Client: The target is a bacterial deoxycytidylate deaminase: MSDKWHDRFLRLAHEVASWSKDRSTQVGAVLIRDDRTPITFAYNGFPRNIDDMVEERHERPTKYQWTSHAEENAICNAARMGASTHGSTLYVTHYPCCGCARKIIQAGISRVVVDGATMDGPFMERWEADIKTSDTMFEEAGVSVVVATHAKTD

The starting nanobody, numbered sequentially along its chain, is: EVQLVESGGGVVQPGRSLRLSCAASGFPIRYNSMHWVRQAPGKGLEWIGNIRLFGFTHYNPSLKSLVTISRDDSTNTLYLQMNSLRAEDTAIYYCARAGSQIVIGPEALGELDYWGKGTLVTVSS

Predicted complex (target, then binder):
């Protein structure tokens, strides 16, 4: 059975994800302290003040050069505010890629909670090898990973 | 509710192989780190190994050549294959769930949040 707070913060992460202009995968992230105090949230998109109305920047493969991931945006938001991420929990809609896994580890985040509903489908198929590397890094670094699931009731 | 039920124990002759099963309900084993642990008569708990997300396995180095952990996600069942059984493998065998993916090795014993009742394996000639 899922922790009710995991469910609550993942729902918030999905709401934040819906603000993303990404045409393929909308990702949301919520950083929470160990006492459940919110630090910040973020979604994937172009960095602040970068013109996201330029159509060519949204096309593959160029968009990967312009887009900043939700996880790294959340960490950078905390840095802009001077808020420590050490010992915090990152709630994220999708399993972090290896680039974000490195940032999560270096930011001192102790736990990552991912929505189990996104663990199957096009995102996972596209990024599985990268995500397996992330998982290995989290194991070696001692970052706890929880894949949150919901009982089917209907 | 979370339930773990081991089966497949019994009396076996030395040198034989045995496969234990653990039927899990209330959660999907696919997303959890699942562990096998044993306790020989009069001894402490001994961590055997685990299987976790993406099917990665880790084993107690002293048992690595003798055991294999696998799972069937469609039946939500964990398995322990034991080969070349010896009298010292006589023990109660438990399956258990960890609260997170990264709990491995003997340190995992303190982090297992749900345990089965165990199944007795007796290796006797």
């Amino acid at each position: 059975m899922s922790d009710k707070w995991h469910d609550r913060f993942l729902r918030l992460a999905h709401e934040v994800a819906s603000w993303s202009k990404d045409r393929s995968t909308q990702v949301g992230a919520v950083l929470i302290r160990d006492d459940r105090t919110p630090i910040t949230f973020a979604y994937n998109g172009f960095p602040r003040n970068i013109d996201d109305m330029v159509e060519e920047r949204h096309e593959r493969p160029t968009k990967y050069q312009w887009t900043s991931h939700a996880e790294e945006n959340a960490i950078c938001n905390a840095a802009r505010m001077g808020a420590s991420t050490h010992g915090s929990t990152l709630y994220v809609t999708h399993y972090p890629c290896c680039g974000c896994a490195r940032k999560i580890i270096q930011a001192g985040i102790s736990r990552v909670v991912v929505d189990g509903a996104t663990m199957d489908g096009p995102f996972m198929e596209r990024w599985e090898a990268d995500i397996k590397t992330s998982d290995t890094m989290f194991e070696e670094a001692g970052v706890s990973v929880v894949v949150a699931t919901h009982a089917k009731t209907d | 509710e979370v339930q773990l039920v081991e089966s497949g124990g019994g009396v076996v002759q030395p040198g034989r192989s045995l496969r234990l099963s653990c039927a899990a309900s209330g959660f999907p084993i696919r997303y959890n780190s699942m562990h096998w642990v044993r306790q020989a008569p009069g001894k402490g708990l001994e961590w055997i190994g685990n299987i976790r997300l993406f099917g990665f396995t880790h084993y107690n180095p002293s048992l690595k050549s003798l055991v294999t952990i696998s799972r069937d996600d469609s039946t939500n069942t964990l398995y322990l294959q034991m080969n070349s059984l010896r009298a010292e493998d006589t023990a109660i065998y438990y399956c258990a769930r960890a609260g997170s993916q990264i709990v491995i090795g003997p340190e995992a014993l303190g982090e297992l949040d749900y345990w089965g009742k165990g199944t007795l394996v007796t290796v006797s000639s």

Consultant: Every structure and every effect on binding here comes from a computer prediction of the interface, and none is measured.

Client: Does H58K give this binder better affinity for the target than the starting design has?

Consultant: No, predicted affinity is about equal. His58 in CDR2 hydrogen-bonds to the target's Glu139, and lysine forms a salt bridge with the same residue. One polar contact seems to stand in for the other, so His58 stays.

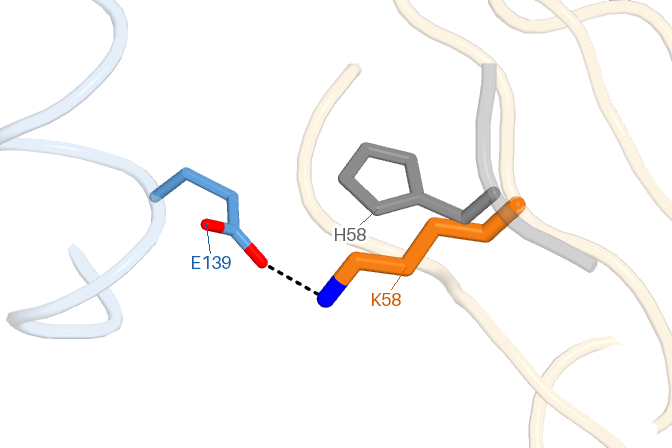
H58K beside target Glu139, with the old side chain in gray, the new one in orange and the target in blue. Dashes in these pictures mark polar contacts in a single prediction; the text follows the consensus of the predictions, so the two can differ.

Client: What's F54I likely to do to binding?

Consultant: Likely diminish it sharply. Phe54 in CDR2 rests against Ile131, Lys132 and Asp135 on a target helix, and the mutant has no reliable docking arrangement. Isoleucine is also hydrophobic, which suggests the ring's size or flat shape matters.

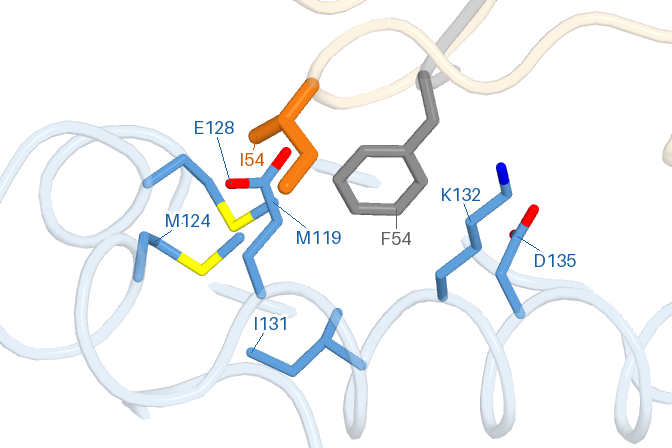
F54I with target Met119, Met124, Glu128, Ile131, Lys132 and Asp135.

Client: Is the R52Q mutant an improvement over the best design so far?

Consultant: No, it's predicted to be a large step backward. Arg52 in CDR2 forms salt bridges with both Asp135 and Glu139 of the target. Glutamine has no charge to offer that acidic pair, which may be why the binder can no longer be placed with confidence.

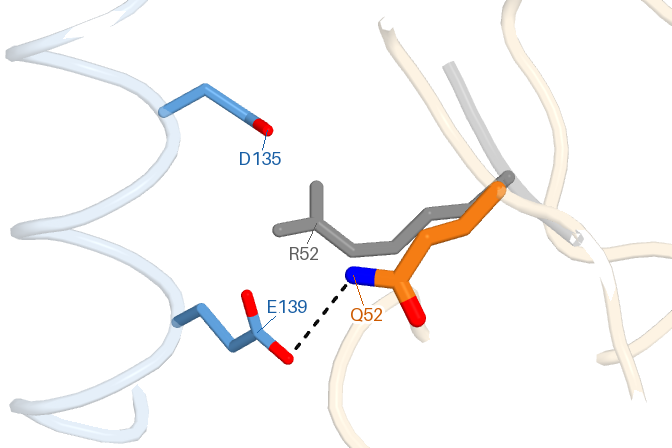
R52Q with target Asp135 and Glu139.

Client: Is the G26A mutant predicted to be the better binder here?

Consultant: No, predicted comparable. Gly26 in CDR1 has no lasting contact with the target, and the added methyl group only grazes the target's Met1. Glycine stays.

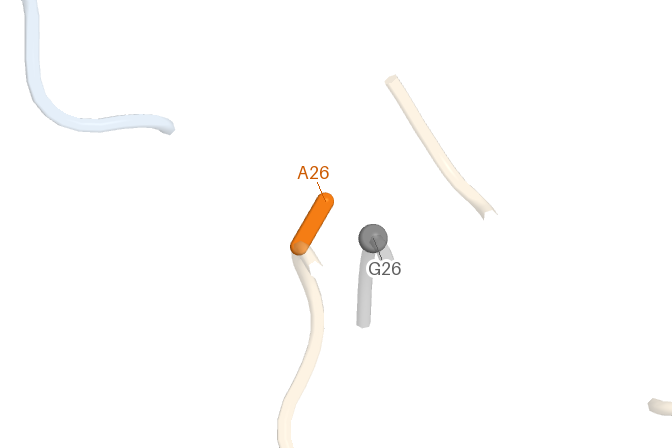
G26A, with no target residue near enough to be drawn.

Client: Does R52N sacrifice binding strength?

Consultant: Yes, a great deal of predicted strength is sacrificed, and no dependable complex emerges. Asparagine is neutral like glutamine and shorter still, so it presumably cannot replace arginine's bridges to target Asp135 and Glu139.

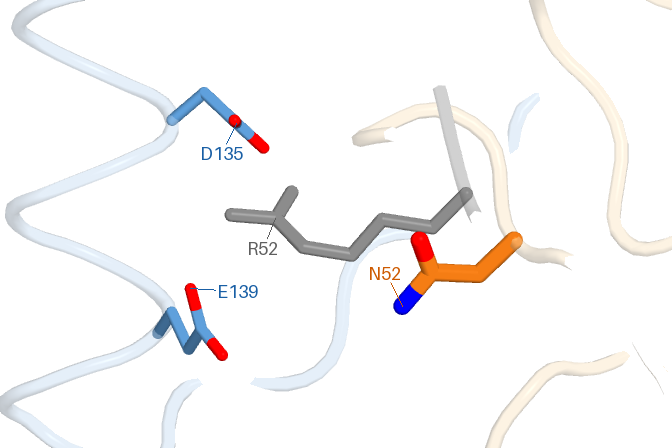
R52N with target Asp135 and Glu139.

Client: Can you tell me whether G99E improves this binder's affinity?

Consultant: Yes, predicted affinity improves. Gly99 in CDR3 hardly reaches Val146 on a target strand, whereas glutamate packs against it. The gain may come from a side chain filling space that glycine leaves empty. This replacement is carried forward.

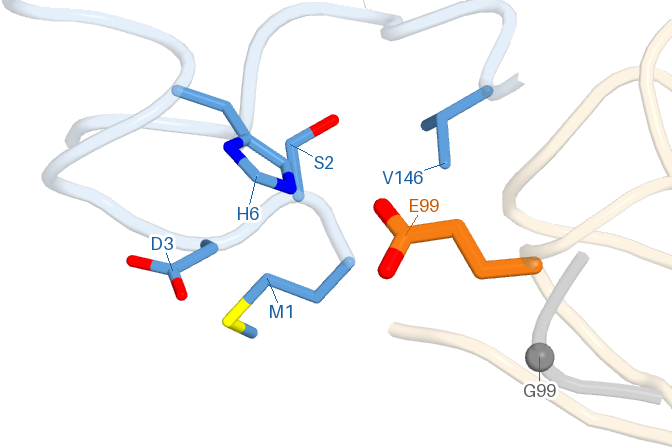
G99E with target Met1, Ser2, Asp3, His6 and Val146.

Client: Does I102T give better affinity than the best design so far has?

Consultant: Yes, better computed affinity. Ile102 in CDR3 lies against target Gly142, Val143 and Ser144. Threonine instead meets Phe138, Glu139 and Val145, and hydrogen-bonds to the backbone of Val143. That bond may help in this setting, even though the binder's His58 loses its hydrogen bond to Glu139. Thr102 is kept.

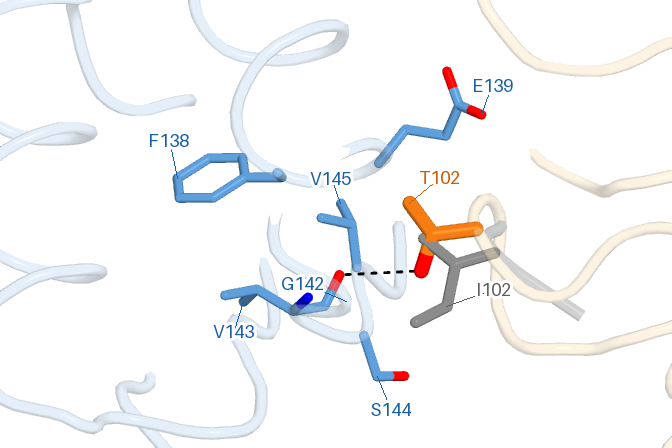
I102T with target Phe138, Glu139 and Gly142 through Val145.

Client: What's F54Q likely to do to binding?

Consultant: Likely diminish it greatly, leaving no convincing bound position. A flexible, polar amide seems a poor substitute for the ring that covers target Ile131, Lys132 and Asp135.

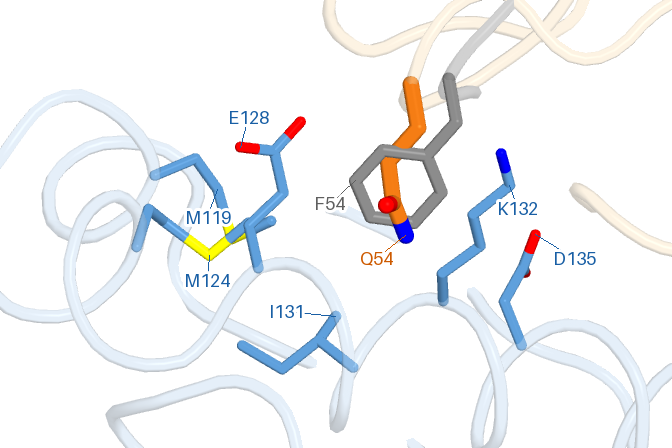
F54Q with target Met119, Met124, Glu128, Ile131, Lys132 and Asp135.

Client: Is the F54E mutant an improvement over the best design so far?

Consultant: No, it's a big step backward in the predictions, again without a trustworthy complex. Glutamate could in principle pair with the target's Lys132, but it removes the ring and would bring negative charge near Asp135. Phe54 stays.

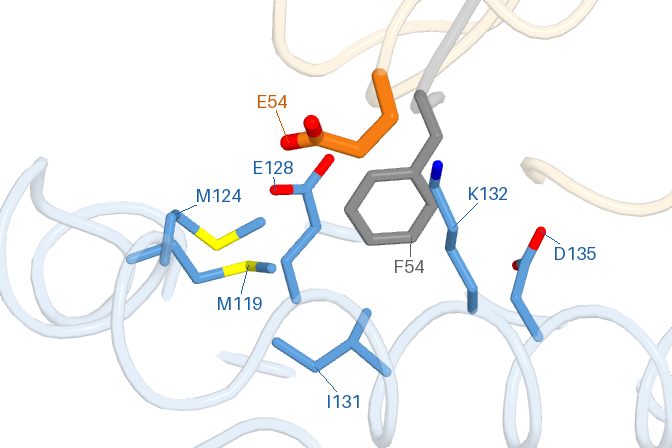
F54E with target Met119, Met124, Glu128, Ile131, Lys132 and Asp135.

Client: Is the R97E mutant predicted to be the better binder?

Consultant: No, predicted comparable. Arg97 in CDR3 just brushes the target's Met1, and glutamate makes no persistent contact, although the binder's His58 regains its bond to target Glu139. Position 97 seems too peripheral for its charge to matter, and arginine stays.

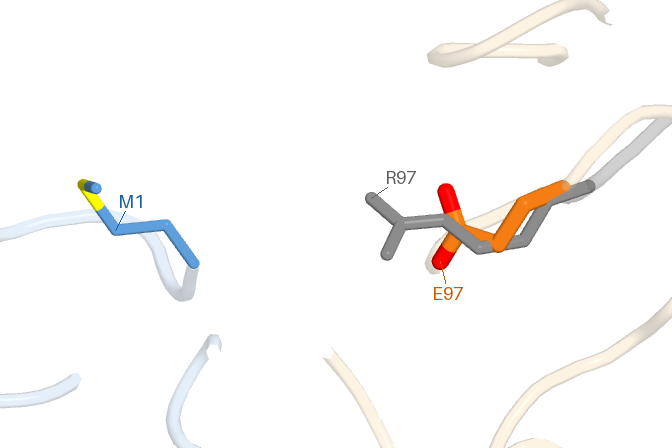
R97E with target Met1.

Client: Does Y31L sacrifice binding strength?

Consultant: No, modelled strength improves. Tyr31 in CDR1 sits against target Gly116, Met119, Val147 and Thr149 and hydrogen-bonds to Asp120. Leucine keeps the packing and gives up the bond, so a smaller nonpolar side chain may fit this patch better. Elsewhere, the binder's His58 bonds to target Glu139 again and its Glu99 gains a salt bridge with target Arg111, which could also contribute. Leu31 is carried forward.

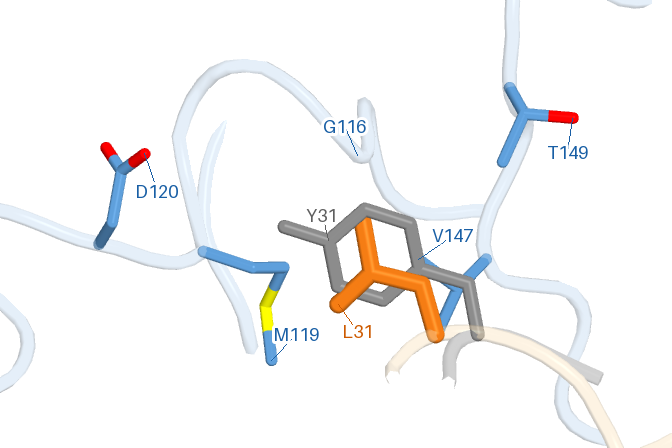
Y31L with target Gly116, Met119, Asp120, Val147 and Thr149.

Client: Can you tell me whether F54D improves affinity?

Consultant: No, predicted affinity drops steeply. In this design Phe54 contacts target Met124 and Glu128 as well as Ile131, Lys132 and Asp135, and with aspartate the binder's placement becomes uncertain. A short acid probably cannot cover that surface and may be repelled by its acidic residues.

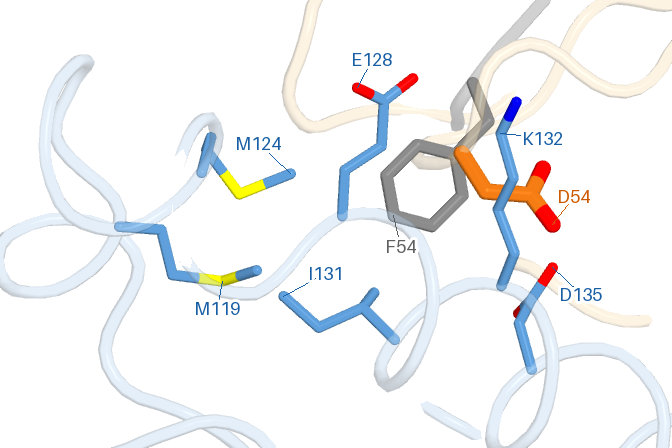
F54D with target Met119, Met124, Glu128, Ile131, Lys132 and Asp135.

Client: Does G26R give better affinity than the best design so far has?

Consultant: No, about equal affinity is expected. Gly26 here only skims the target's His150, while arginine makes hydrogen bonds to the backbone of Lys152, including one from its own backbone. These involve the target's C-terminal tail, which may be too mobile to offer much. Gly26 stays.

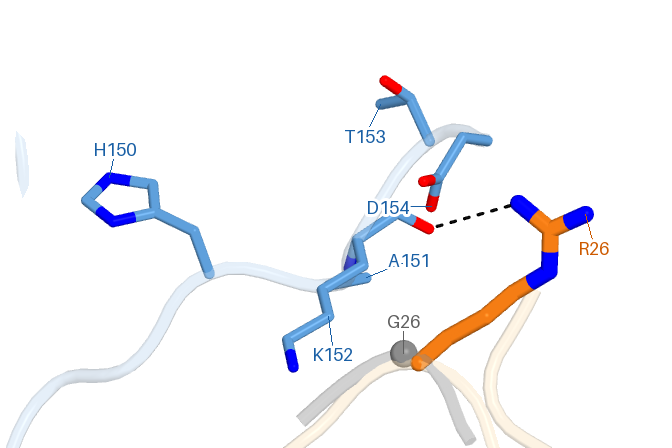
G26R with target His150 through Asp154.

Client: What's S100D likely to do to binding?

Consultant: Likely nothing. Serine and aspartate at this CDR3 position both hydrogen-bond to the target's Ser144. The binder's Glu99 loses its bridge to target Arg111, and its Thr102 loses the bond to target Val143, with no evident net cost. Ser100 stays.

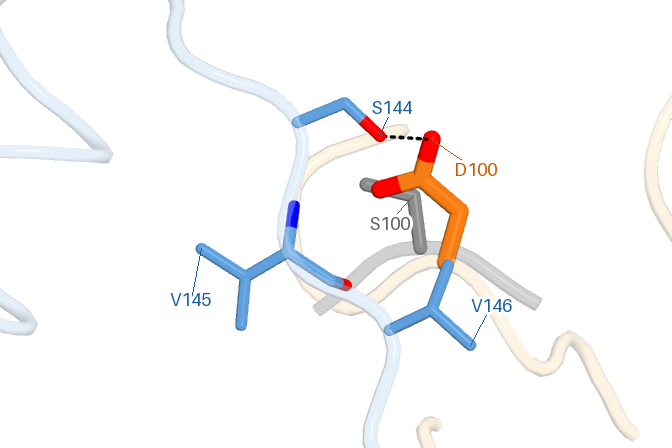
S100D with target Ser144, Val145 and Val146.

Client: Is the R30T+E99L mutant an improvement over the best design so far?

Consultant: No, it's a predicted step backward. Arg30 in CDR1 forms a salt bridge with target Asp120 and a hydrogen bond to the backbone of Met119, and threonine keeps neither. Leu99 trades glutamate's bridge to target Arg111 and packing against Val146 for glancing contacts with Met1 and Val145 through Val147. The binder's Phe56 gains contact with target Lys132, apparently too little to compensate. Either replacement or both could be responsible, and neither is kept.

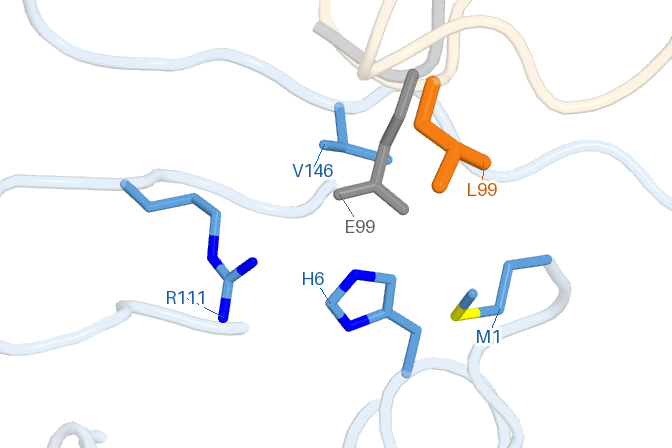
E99L with target Met1, His6, Arg111 and Val146.

Client: Is the N32F+F56R mutant predicted to be the better binder?

Consultant: Yes, predicted better. In CDR1, Phe32 settles against target Thr149, which asparagine scarcely reaches. In CDR2, Phe56 only grazes target Asp135, whereas arginine packs against it, forms a salt bridge with it, and hydrogen-bonds to Thr136 and the backbone of Lys132. The binder's Leu31 loses contact with target Thr149, and its Glu99 loses the bridge to Arg111. Another positive charge plausibly suits this acidic helix, but the replacements arrive together, so neither can take sole credit. Both are carried forward.

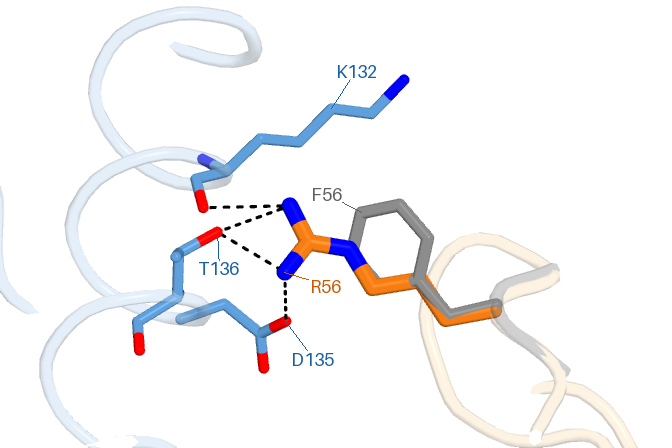
F56R with target Lys132, Asp135 and Thr136.

Client: Does T102I sacrifice binding strength?

Consultant: No, predicted strength is preserved. Going back to isoleucine gives up the hydrogen bond to target Val143 and the packing against Val145, but keeps contact with Glu139 and packs along Gly142, Val143 and Ser144. Threonine's earlier advantage therefore seems to depend on the surrounding design. With nothing gained, Thr102 stays.

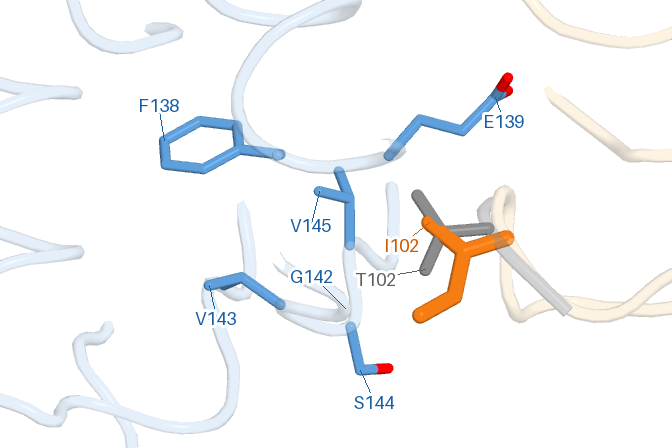
T102I with target Phe138, Glu139 and Gly142 through Val145.

Client: Can you tell me whether L53M+S100D improves affinity?

Consultant: No, computed affinity drops. Leu53 in CDR2 rests on target Met119, and methionine reaches Tyr95 and Val147 as well. Asp100 packs against target Val146 in place of serine's hydrogen bond to Ser144. The binder's Arg52 and Arg56 add contacts with target Glu139, and its Glu99 bonds to Thr149. Meanwhile, binder Pro28 and Leu31 lose their packing against target Thr149 and Val147 respectively, and Arg56 loses its bond to the Lys132 backbone.

These mixed changes don't clearly explain the drop. S100D alone is neutral in an earlier design, which casts suspicion on L53M or the combination without settling it. Neither is kept.

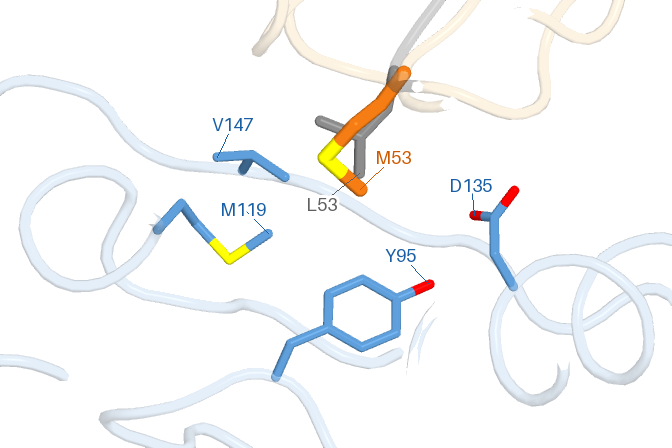
L53M with target Tyr95, Met119, Asp135 and Val147.

Client: Which design comes out best overall?

Consultant: The one carrying Y31L+N32F+F56R+G99E+I102T. It is predicted to bind far better than the start, with a confidently modelled interface. Its sequence is: EVQLVESGGGVVQPGRSLRLSCAASGFPIRLFSMHWVRQAPGKGLEWIGNIRLFGRTHYNPSLKSLVTISRDDSTNTLYLQMNSLRAEDTAIYYCARAESQTVIGPEALGELDYWGKGTLVTVSS

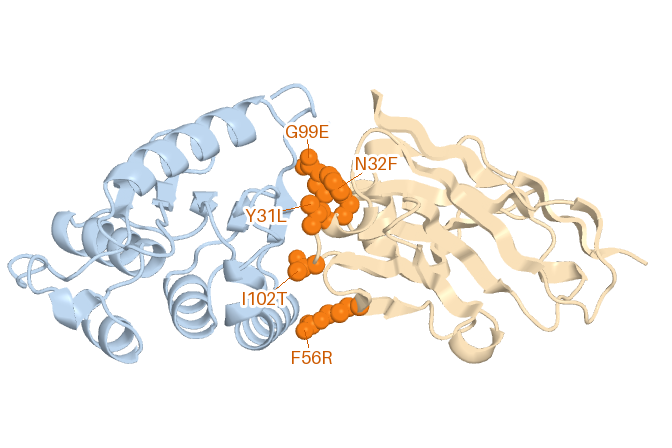
The whole final complex, with the target in pale blue, the binder in pale orange and the side chains that differ from the start as orange spheres.

Client: What does this target want from a binder?

Consultant: The predictions favor a CDR2 that brings an aromatic ring and positive charge to the target helix spanning Ile131 to Glu139. The binder's Phe54 supplies the packing, Arg52 bridges target Asp135 and Glu139, and Arg56, favored together with Phe32, adds another bridge to Asp135. Histidine or lysine serves at binder position 58.

Around the target's Met119, Val147 and Thr149, they favor nonpolar side chains, supplied by the binder's Pro28, Leu31, Phe32 and Leu53, with Arg30 pairing with target Asp120. CDR3 lies along the target strand from Ser144 to Val146, where Ser100 and Gln101 make hydrogen bonds, glutamate does better than glycine at 99, and threonine at least matches isoleucine at 102.

Above all, the predictions argue against exchanging Phe54 for a smaller aliphatic, polar or acidic residue, or Arg52 for a neutral amide. They also disfavor the pairs R30T+E99L and L53M+S100D. The replacements at binder positions 26 and 97, which face the ends of the target chain, make little predicted difference.